Client: The target is the head-to-tail stopper from Stormageddonvirus: MYIRSCKGHRPPSLTEEIPMNDMMHRPEVSFPLRAIGKGEYEGTKVINGTKVVMNADKSMWAENTWSLHVWTVKADEDGYERYTLIHKSTEWSLKDCRMQAKMIATYEI

The starting nanobody is: DVQLVESGGGLVQPGGSLRLSCAASGRGFSEYSVGWFRQAPGKEREFVVAISPGGNTTDAVSLEGRFTISRDNAKNTVYLQINSLRPEDTAVYYCASTRRRYVLGLIDEDVYSYWGQGTLVTVSS

Modelled complex:
């Protein structure tokens, strides 16, 4: 008995529920991460009207281990900012953090 | 050096609200960032919300905005307002302080130098 849900990627039959083609052609949104200290990188950008901050930090405990944190920022009427953590992941490298930052900026904001 | 004392914990029904207080002693409290952490029975301590000296705050999206931190520097006190309480909010709540001023680093419990003894919040029907 063959179960379609176990098969690999069959784009036409898997997309009959949701048209994924429009999402795959979204313009890429860069999100530069700049050094702010040893093993510490940060970027800030407004995306679709939302201020976003991302941090990439190298682990002091494990080799080839980085963390990526993503925040959305909302200001109140007094100008104080509330930072809401929306993504936390462990990555193999700074390069992977940069790739993930771009994917989040492009597809998840 | 700063000493911290939490208060306001207790037994509350689901859907209710509580305000926890973190009273501080010591000079220069207005220069400290303050974070709230909680530890439920059998679980690891987790970050709830924090406030920087400048008034900016950080929280986790998993708390759905139900947790609001504020500070009153004239009273050397930080408050945690908890709304729409749920049974999974049952925990010992700790306040902690640090001289680190950057709000995004406040999610890491390892940056905090001073900790209170905790106050128990029990949410039970």
């Amino acid at each position: 008995m063959y179960i379609r849900s176990c098969k690999g990627h069959r784009p036409p039959s898997l997309t009959e529920e949701i048209p994924m083609n429009d999402m795959m052609h979204r313009p890429e949104v860069s999100f530069p991460l700049r050094a702010i200290g040893k093993g510490e990188y940060e970027g800030t950008k407004v995306i679709n009207g939302t201020k976003v901050v991302m941090n990439a930090d190298k682990s002091m405990w494990a080799e080839n281990t980085w963390s990526l944190h993503v925040w959305t920022v909302k200001a109140d009427e007094d100008g104080y900012e509330r930072y809401t953590l929306i993504h936390k992941s462990t990555e193999w490298s700074l390069k992977d953090c940069r790739m993930q930052a771009k994917m989040i900026a492009t597809y998840e904001i | 050096d700063v000493q911290l004392v939490e208060s306001g914990g207790g037994l509350v029904q689901p859907g209710g609200s509580l305000r926890l207080s973190c009273a501080a002693s010591g000079r220069g409290f207005s220069e400290y960032s303050v974070g709230w952490f909680r530890q439920a029975p059998g679980k690891e301590r987790e970050f709830v919300v924090a406030i920087s000296p400048g008034g900016n705050t950080t929280d986790a999206v998993s708390l759905e905005g139900r947790f609001t931190i504020s500070r009153d520097n004239a009273k050397n006190t930080v408050y945690l307002q908890i709304n729409s309480l749920r049974p999974e909010d049952t925990a010992v709540y700790y306040c902690a302080s640090t001289r680190r001023r950057y709000v995004l680093g406040l999610i890491d419990e390892d940056v905090y130098s001073y900790w209170g003894q905790g106050t128990l919040v029990t949410v039970s029907s």

Consultant: All structures and binding outcomes here are a model's predictions, computed rather than measured.

Client: Numbering each chain sequentially, what does the binder's G55→R do in CDR2?

Consultant: It is predicted to be helpful and is kept. Glycine only grazes the target's Y80, whereas arginine rests against it, probably because its long side chain offers the ring more surface.

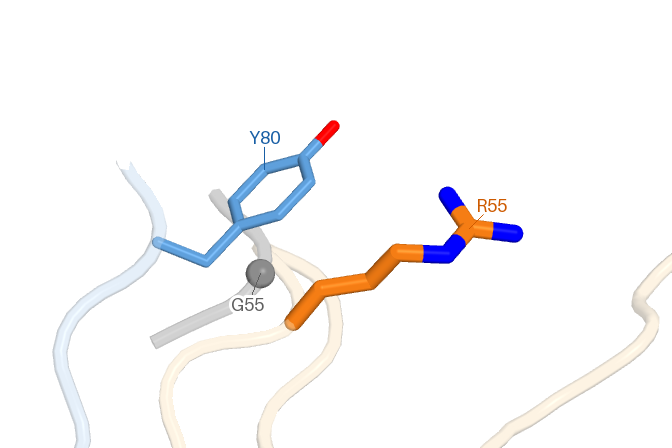
G55→R beside the target's Y80, with the old side chain in gray, the new one in orange and target residues in blue. Only one of the repeated predictions is pictured each time, with dashes for its possible hydrogen bonds; only those that persist from model to model count as bonds in the text.

Client: What about V103→I in CDR3?

Consultant: This design scores above the best so far and replaces it. Both side chains lie against the target's Y83, and isoleucine's extra carbon may improve the fit. The binder's T58 and D59 also rearrange their contacts, so the benefit may not be purely local.

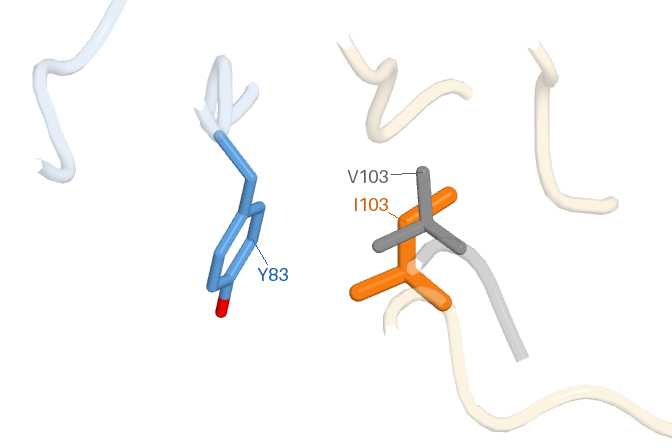
V103→I with the target's Y83.

Client: And G54→W in CDR2 with L104→T in CDR3?

Consultant: The pair is predicted to be very harmful and is dropped. The binder's G54 originally skims the target's Y80, while L104 nestles against the target's V53, N55, W71 and Y83. The variant has no reliable pose. Threonine may be too small and polar for that largely hydrophobic patch, or tryptophan too bulky.

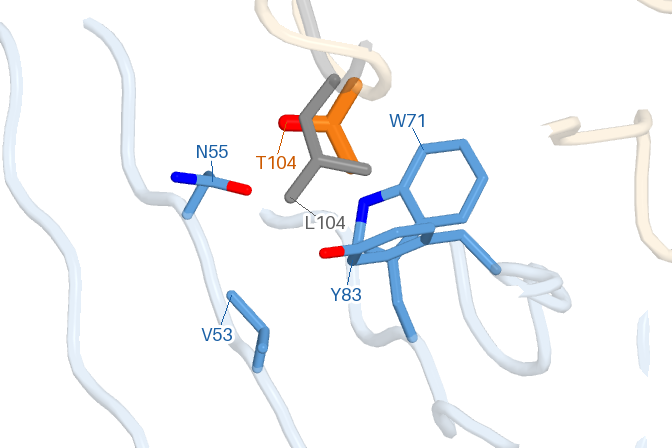
L104→T laid onto the earlier pose, with the target's V53, N55, W71 and Y83.

Client: How does I107→M in CDR3 fare?

Consultant: It scores far below the best design so far, so isoleucine stays. Both residues contact the target's H69 and W71, and although the binder's T58 and D59 adjust, the contacts do not explain so large a drop.

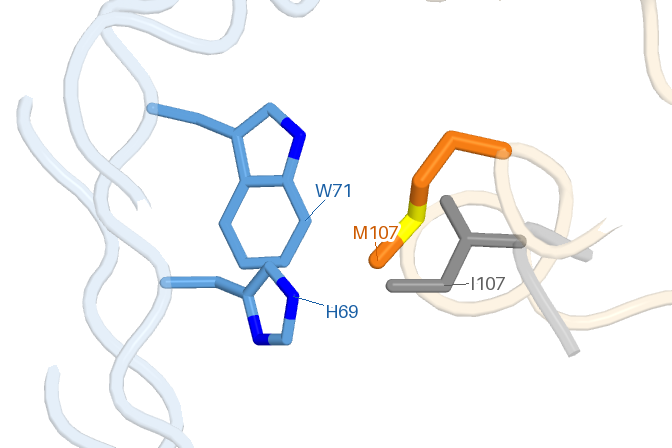
I107→M with the target's H69 and W71.

Client: What happens with Y102→L and D110→Y, both in CDR3?

Consultant: Together they are predicted to be neutral and are not adopted. Position 102 loses its hydrogen bond to the target's E42, while the new Y110 settles against the target's W61, which aspartate hardly reaches. A loss and a gain may cancel, or neither may matter much.

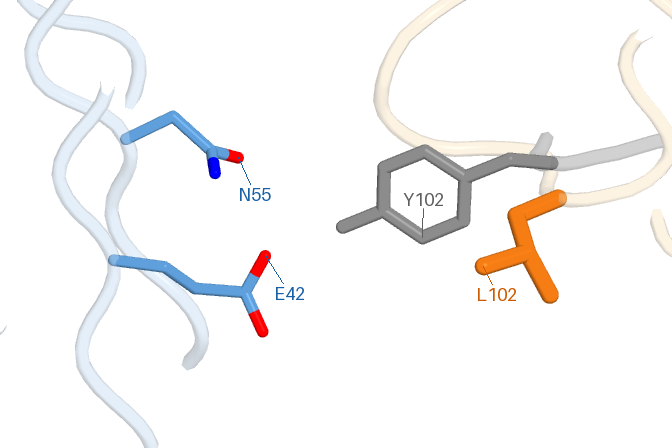
Y102→L with the target's E42 and N55.

Client: And N56→D in CDR2, with Y102→S and D110→I?

Consultant: That combination is predicted to be deleterious and is set aside. The binder's D56 keeps asparagine's hydrogen bond to the backbone of the target's E81, but puts a negative charge near that glutamate. The bond to the target's E42 disappears, and neither S102 nor I110 makes a lasting contact. Charge repulsion is a plausible cause, though it is not isolated.

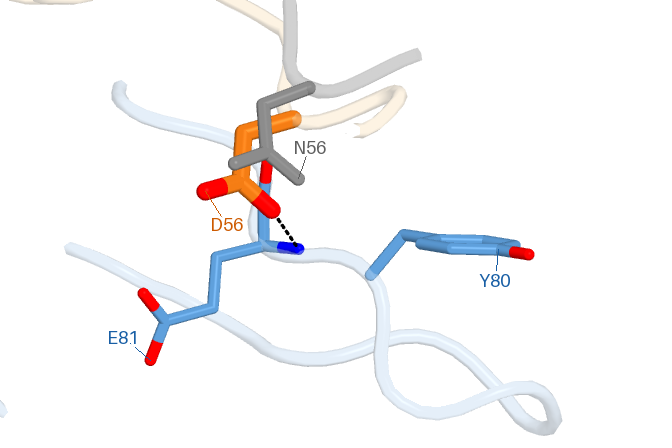
N56→D with the target's Y80 and E81.

Client: What about combining G54→W, R55→M and D110→V?

Consultant: This scores far below the best design so far and is discarded. Beforehand, binder positions 54 and 55 meet the target's Y80, and 110 brushes its W61. Afterwards, the binder cannot be placed with confidence. G54→W again accompanies a large drop, which makes it a suspect without proving it responsible.

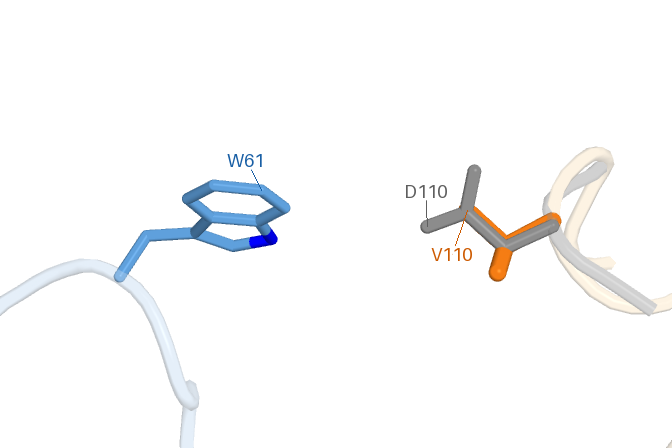
D110→V laid onto the earlier pose, with the target's W61.

Client: What does T57→R in CDR2 do alone?

Consultant: It is predicted to be strongly deleterious, so threonine remains. The binder's T57 forms backbone hydrogen bonds with the target's E81 and Y83, as paired strands do. With arginine, no dependable pose emerges. Threonine's branched side chain favors an extended backbone, and a much larger residue may not fit this pairing.

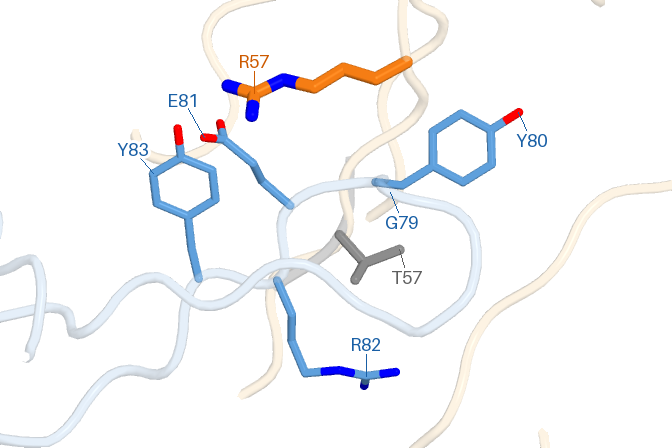
T57→R laid onto the earlier pose, with the target's G79, Y80, E81, R82 and Y83.

Client: And G54→W together with T57→W?

Consultant: The design scores far below the best so far, and neither mutation is kept. The binder shifts: W54 has no stable contact, and W57 loses the backbone pairing and only grazes the target's E81. The binder's N56 also lets go of E81. Crowding along the paired strand would fit both replacements at 57, though W54 may contribute.

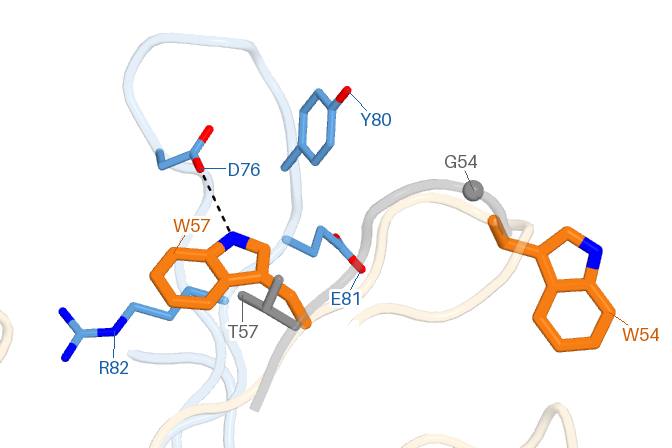
T57→W and G54→W with the target's D76, Y80, E81 and R82.

Client: How about I107→P?

Consultant: It is predicted to be very harmful and is rejected. Proline loses isoleucine's contacts with the target's H69 and W71, and may constrain the loop. Since methionine keeps those contacts and also fares badly, this site seems to need isoleucine's shape as well as its hydrophobicity.

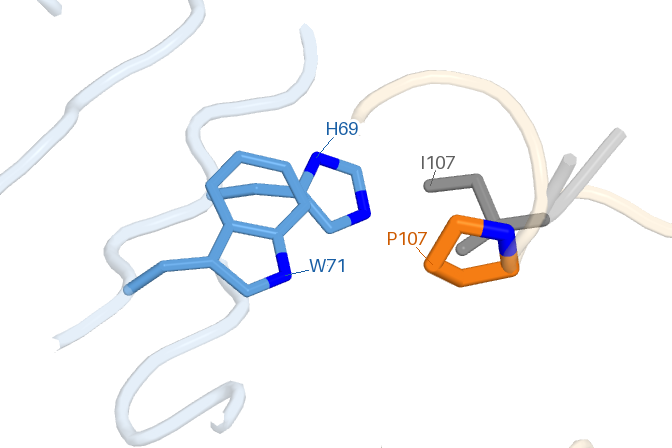
I107→P with the target's H69 and W71.

Client: What comes of S52→N in CDR2 with G105→Y in CDR3?

Consultant: The pair is predicted to be beneficial, and both carry forward. Position 52 has no persistent target contact either way, but Y105 reaches the target's E40 with a hydrogen bond that glycine lacks. The binder's T58 also gains hydrogen bonds to the target's W71 and Y83, while its D59 loses some packing. Tyrosine's reach is an appealing explanation, but N52 could act indirectly.

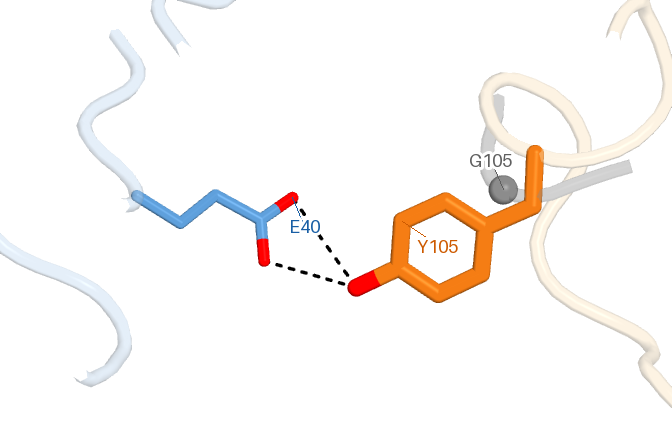
G105→Y with the target's E40.

Client: And T58→A in CDR2?

Consultant: It scores above the best design so far and is retained. Threonine hydrogen-bonds to the target's W71 and the backbone of Y83, whereas alanine simply sits against W71. The binder's L104 gains a contact and loses another, and its V61 and I107 lose some packing. A small nonpolar group may suit this aromatic spot, where hydrogen bonds might not repay the cost of removing water from a hydroxyl.

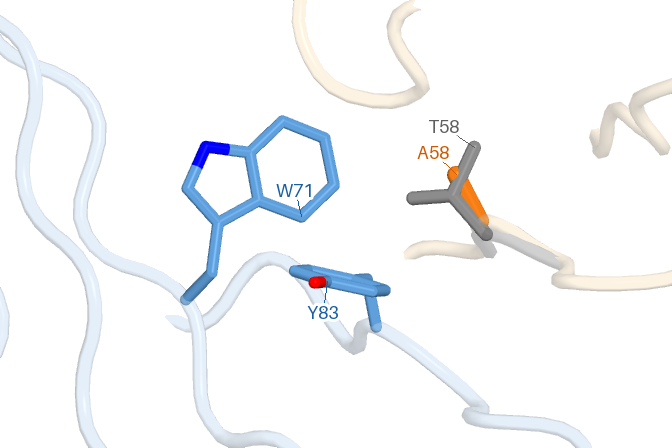
T58→A with the target's W71 and Y83.

Client: What about its neighbor, D59→W?

Consultant: That is predicted to be highly deleterious, so aspartate stays. Tryptophan preserves the backbone bonds to the target's Y83 and L85 and leans on R82, but loses the salt bridge to R82 and the hydrogen bond to T84. The pose also shifts. This suggests that the small acidic side chain matters beyond backbone pairing.

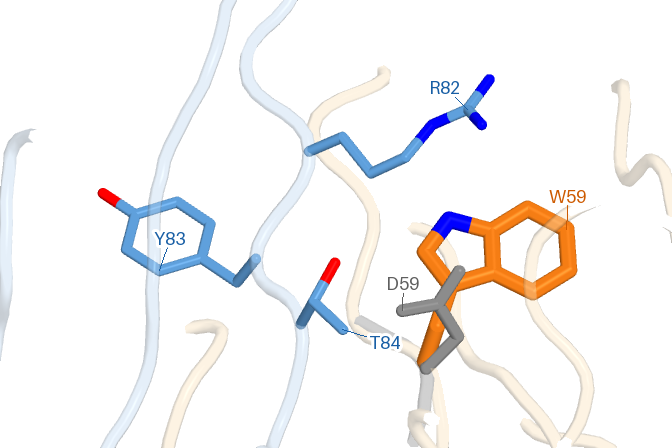
D59→W with the target's R82, Y83 and T84.

Client: How does S33→N in CDR1 compare?

Consultant: It is predicted to be harmless, but brings no clear gain and is left out. Neither residue steadily touches the target. The binder's V61, L104 and Y105 pick up contacts without an evident effect.

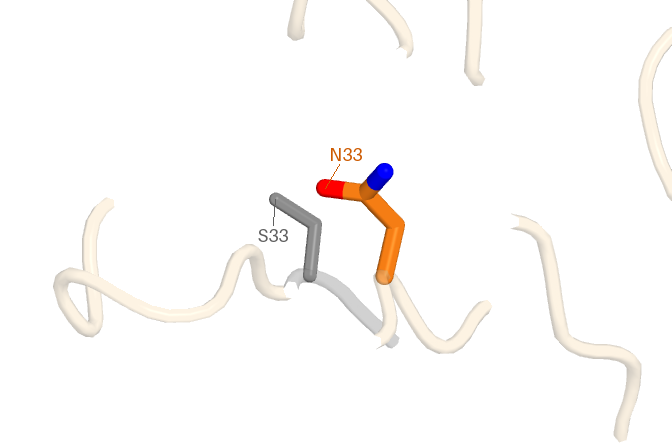
S33→N, with no target residue close enough to be drawn.

Client: What about R101→S, Y102→N and D108→L in CDR3?

Consultant: This design scores above the best so far, and all three mutations are kept. None of the new residues holds a target contact, and position 102 gives up its bond to the target's E42. However, the binder's L104 now lies against the target's E42 and V53, and Y105 against the target's D57. The loop may settle more favorably, but no single mutation can take the credit.

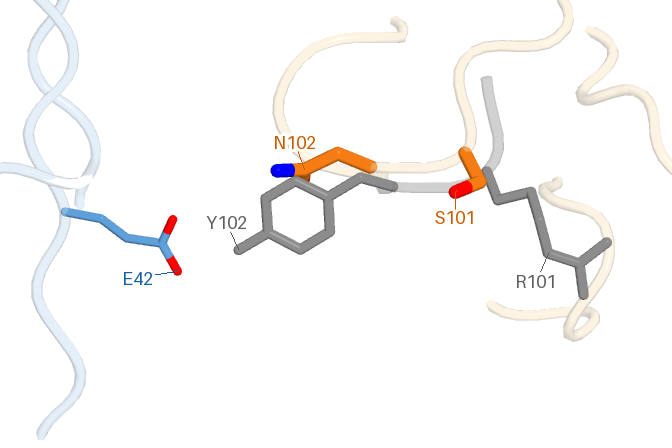
Y102→N and R101→S with the target's E42.

Client: And N56→H?

Consultant: It is predicted to be neutral, and asparagine remains. Histidine keeps the packing and hydrogen bond to the target's E81 and adds contact with Y80. Being mostly uncharged, it may avoid the repulsion suspected with aspartate.

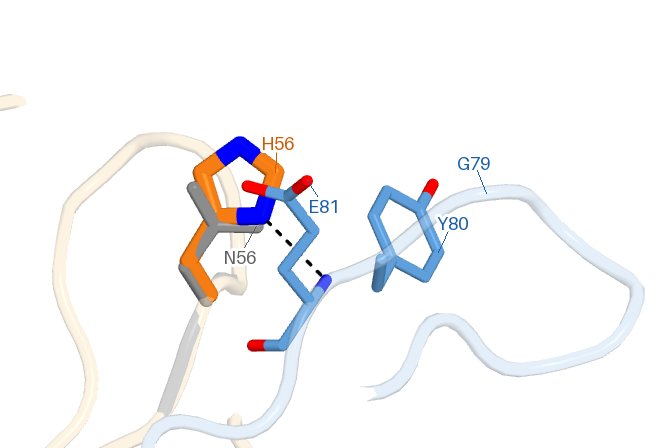
N56→H with the target's G79, Y80 and E81.

Client: Which design is best overall?

Consultant: The one carrying S52→N, G55→R, T58→A, R101→S, Y102→N, V103→I, G105→Y and D108→L. It scores far above the start, with a confidently predicted interface. Its sequence is: DVQLVESGGGLVQPGGSLRLSCAASGRGFSEYSVGWFRQAPGKEREFVVAINPGRNTADAVSLEGRFTISRDNAKNTVYLQINSLRPEDTAVYYCASTRRSNILYLILEDVYSYWGQGTLVTVSS

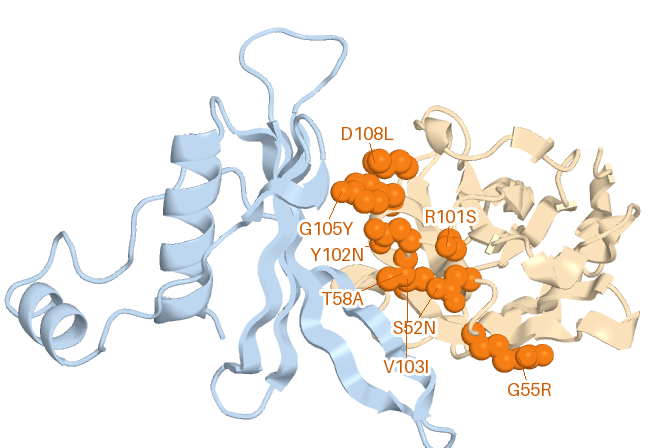
The whole final complex, with the target in pale blue, the binder in pale orange and side chains that differ from the start as orange spheres.

Client: What does this target want from a binder?

Consultant: The predictions favor backbone pairing of the binder's T57, D59 and framework V61 with the target strand running from E81 to L85. Along that stretch of the binder, they favor arginine at 55 against the target's Y80, an uncharged hydrogen-bonding residue at 56, threonine at 57, small nonpolar alanine at 58, and aspartate at 59 facing the target's R82.

In CDR3, they favor branched hydrophobic residues, I103, L104 and I107, over the target's patch around Y83, W71, V53 and H69. Tyrosine at 105 can reach an acidic target residue, hydrogen-bonding to D57 in the final design, while the bond from position 102 appears dispensable.

They argue against bulky residues at 57, tryptophan at 59, and methionine or proline at 107. Tryptophan at 54, aspartate at 56 and threonine at 104 also look risky, though each appears only alongside other mutations.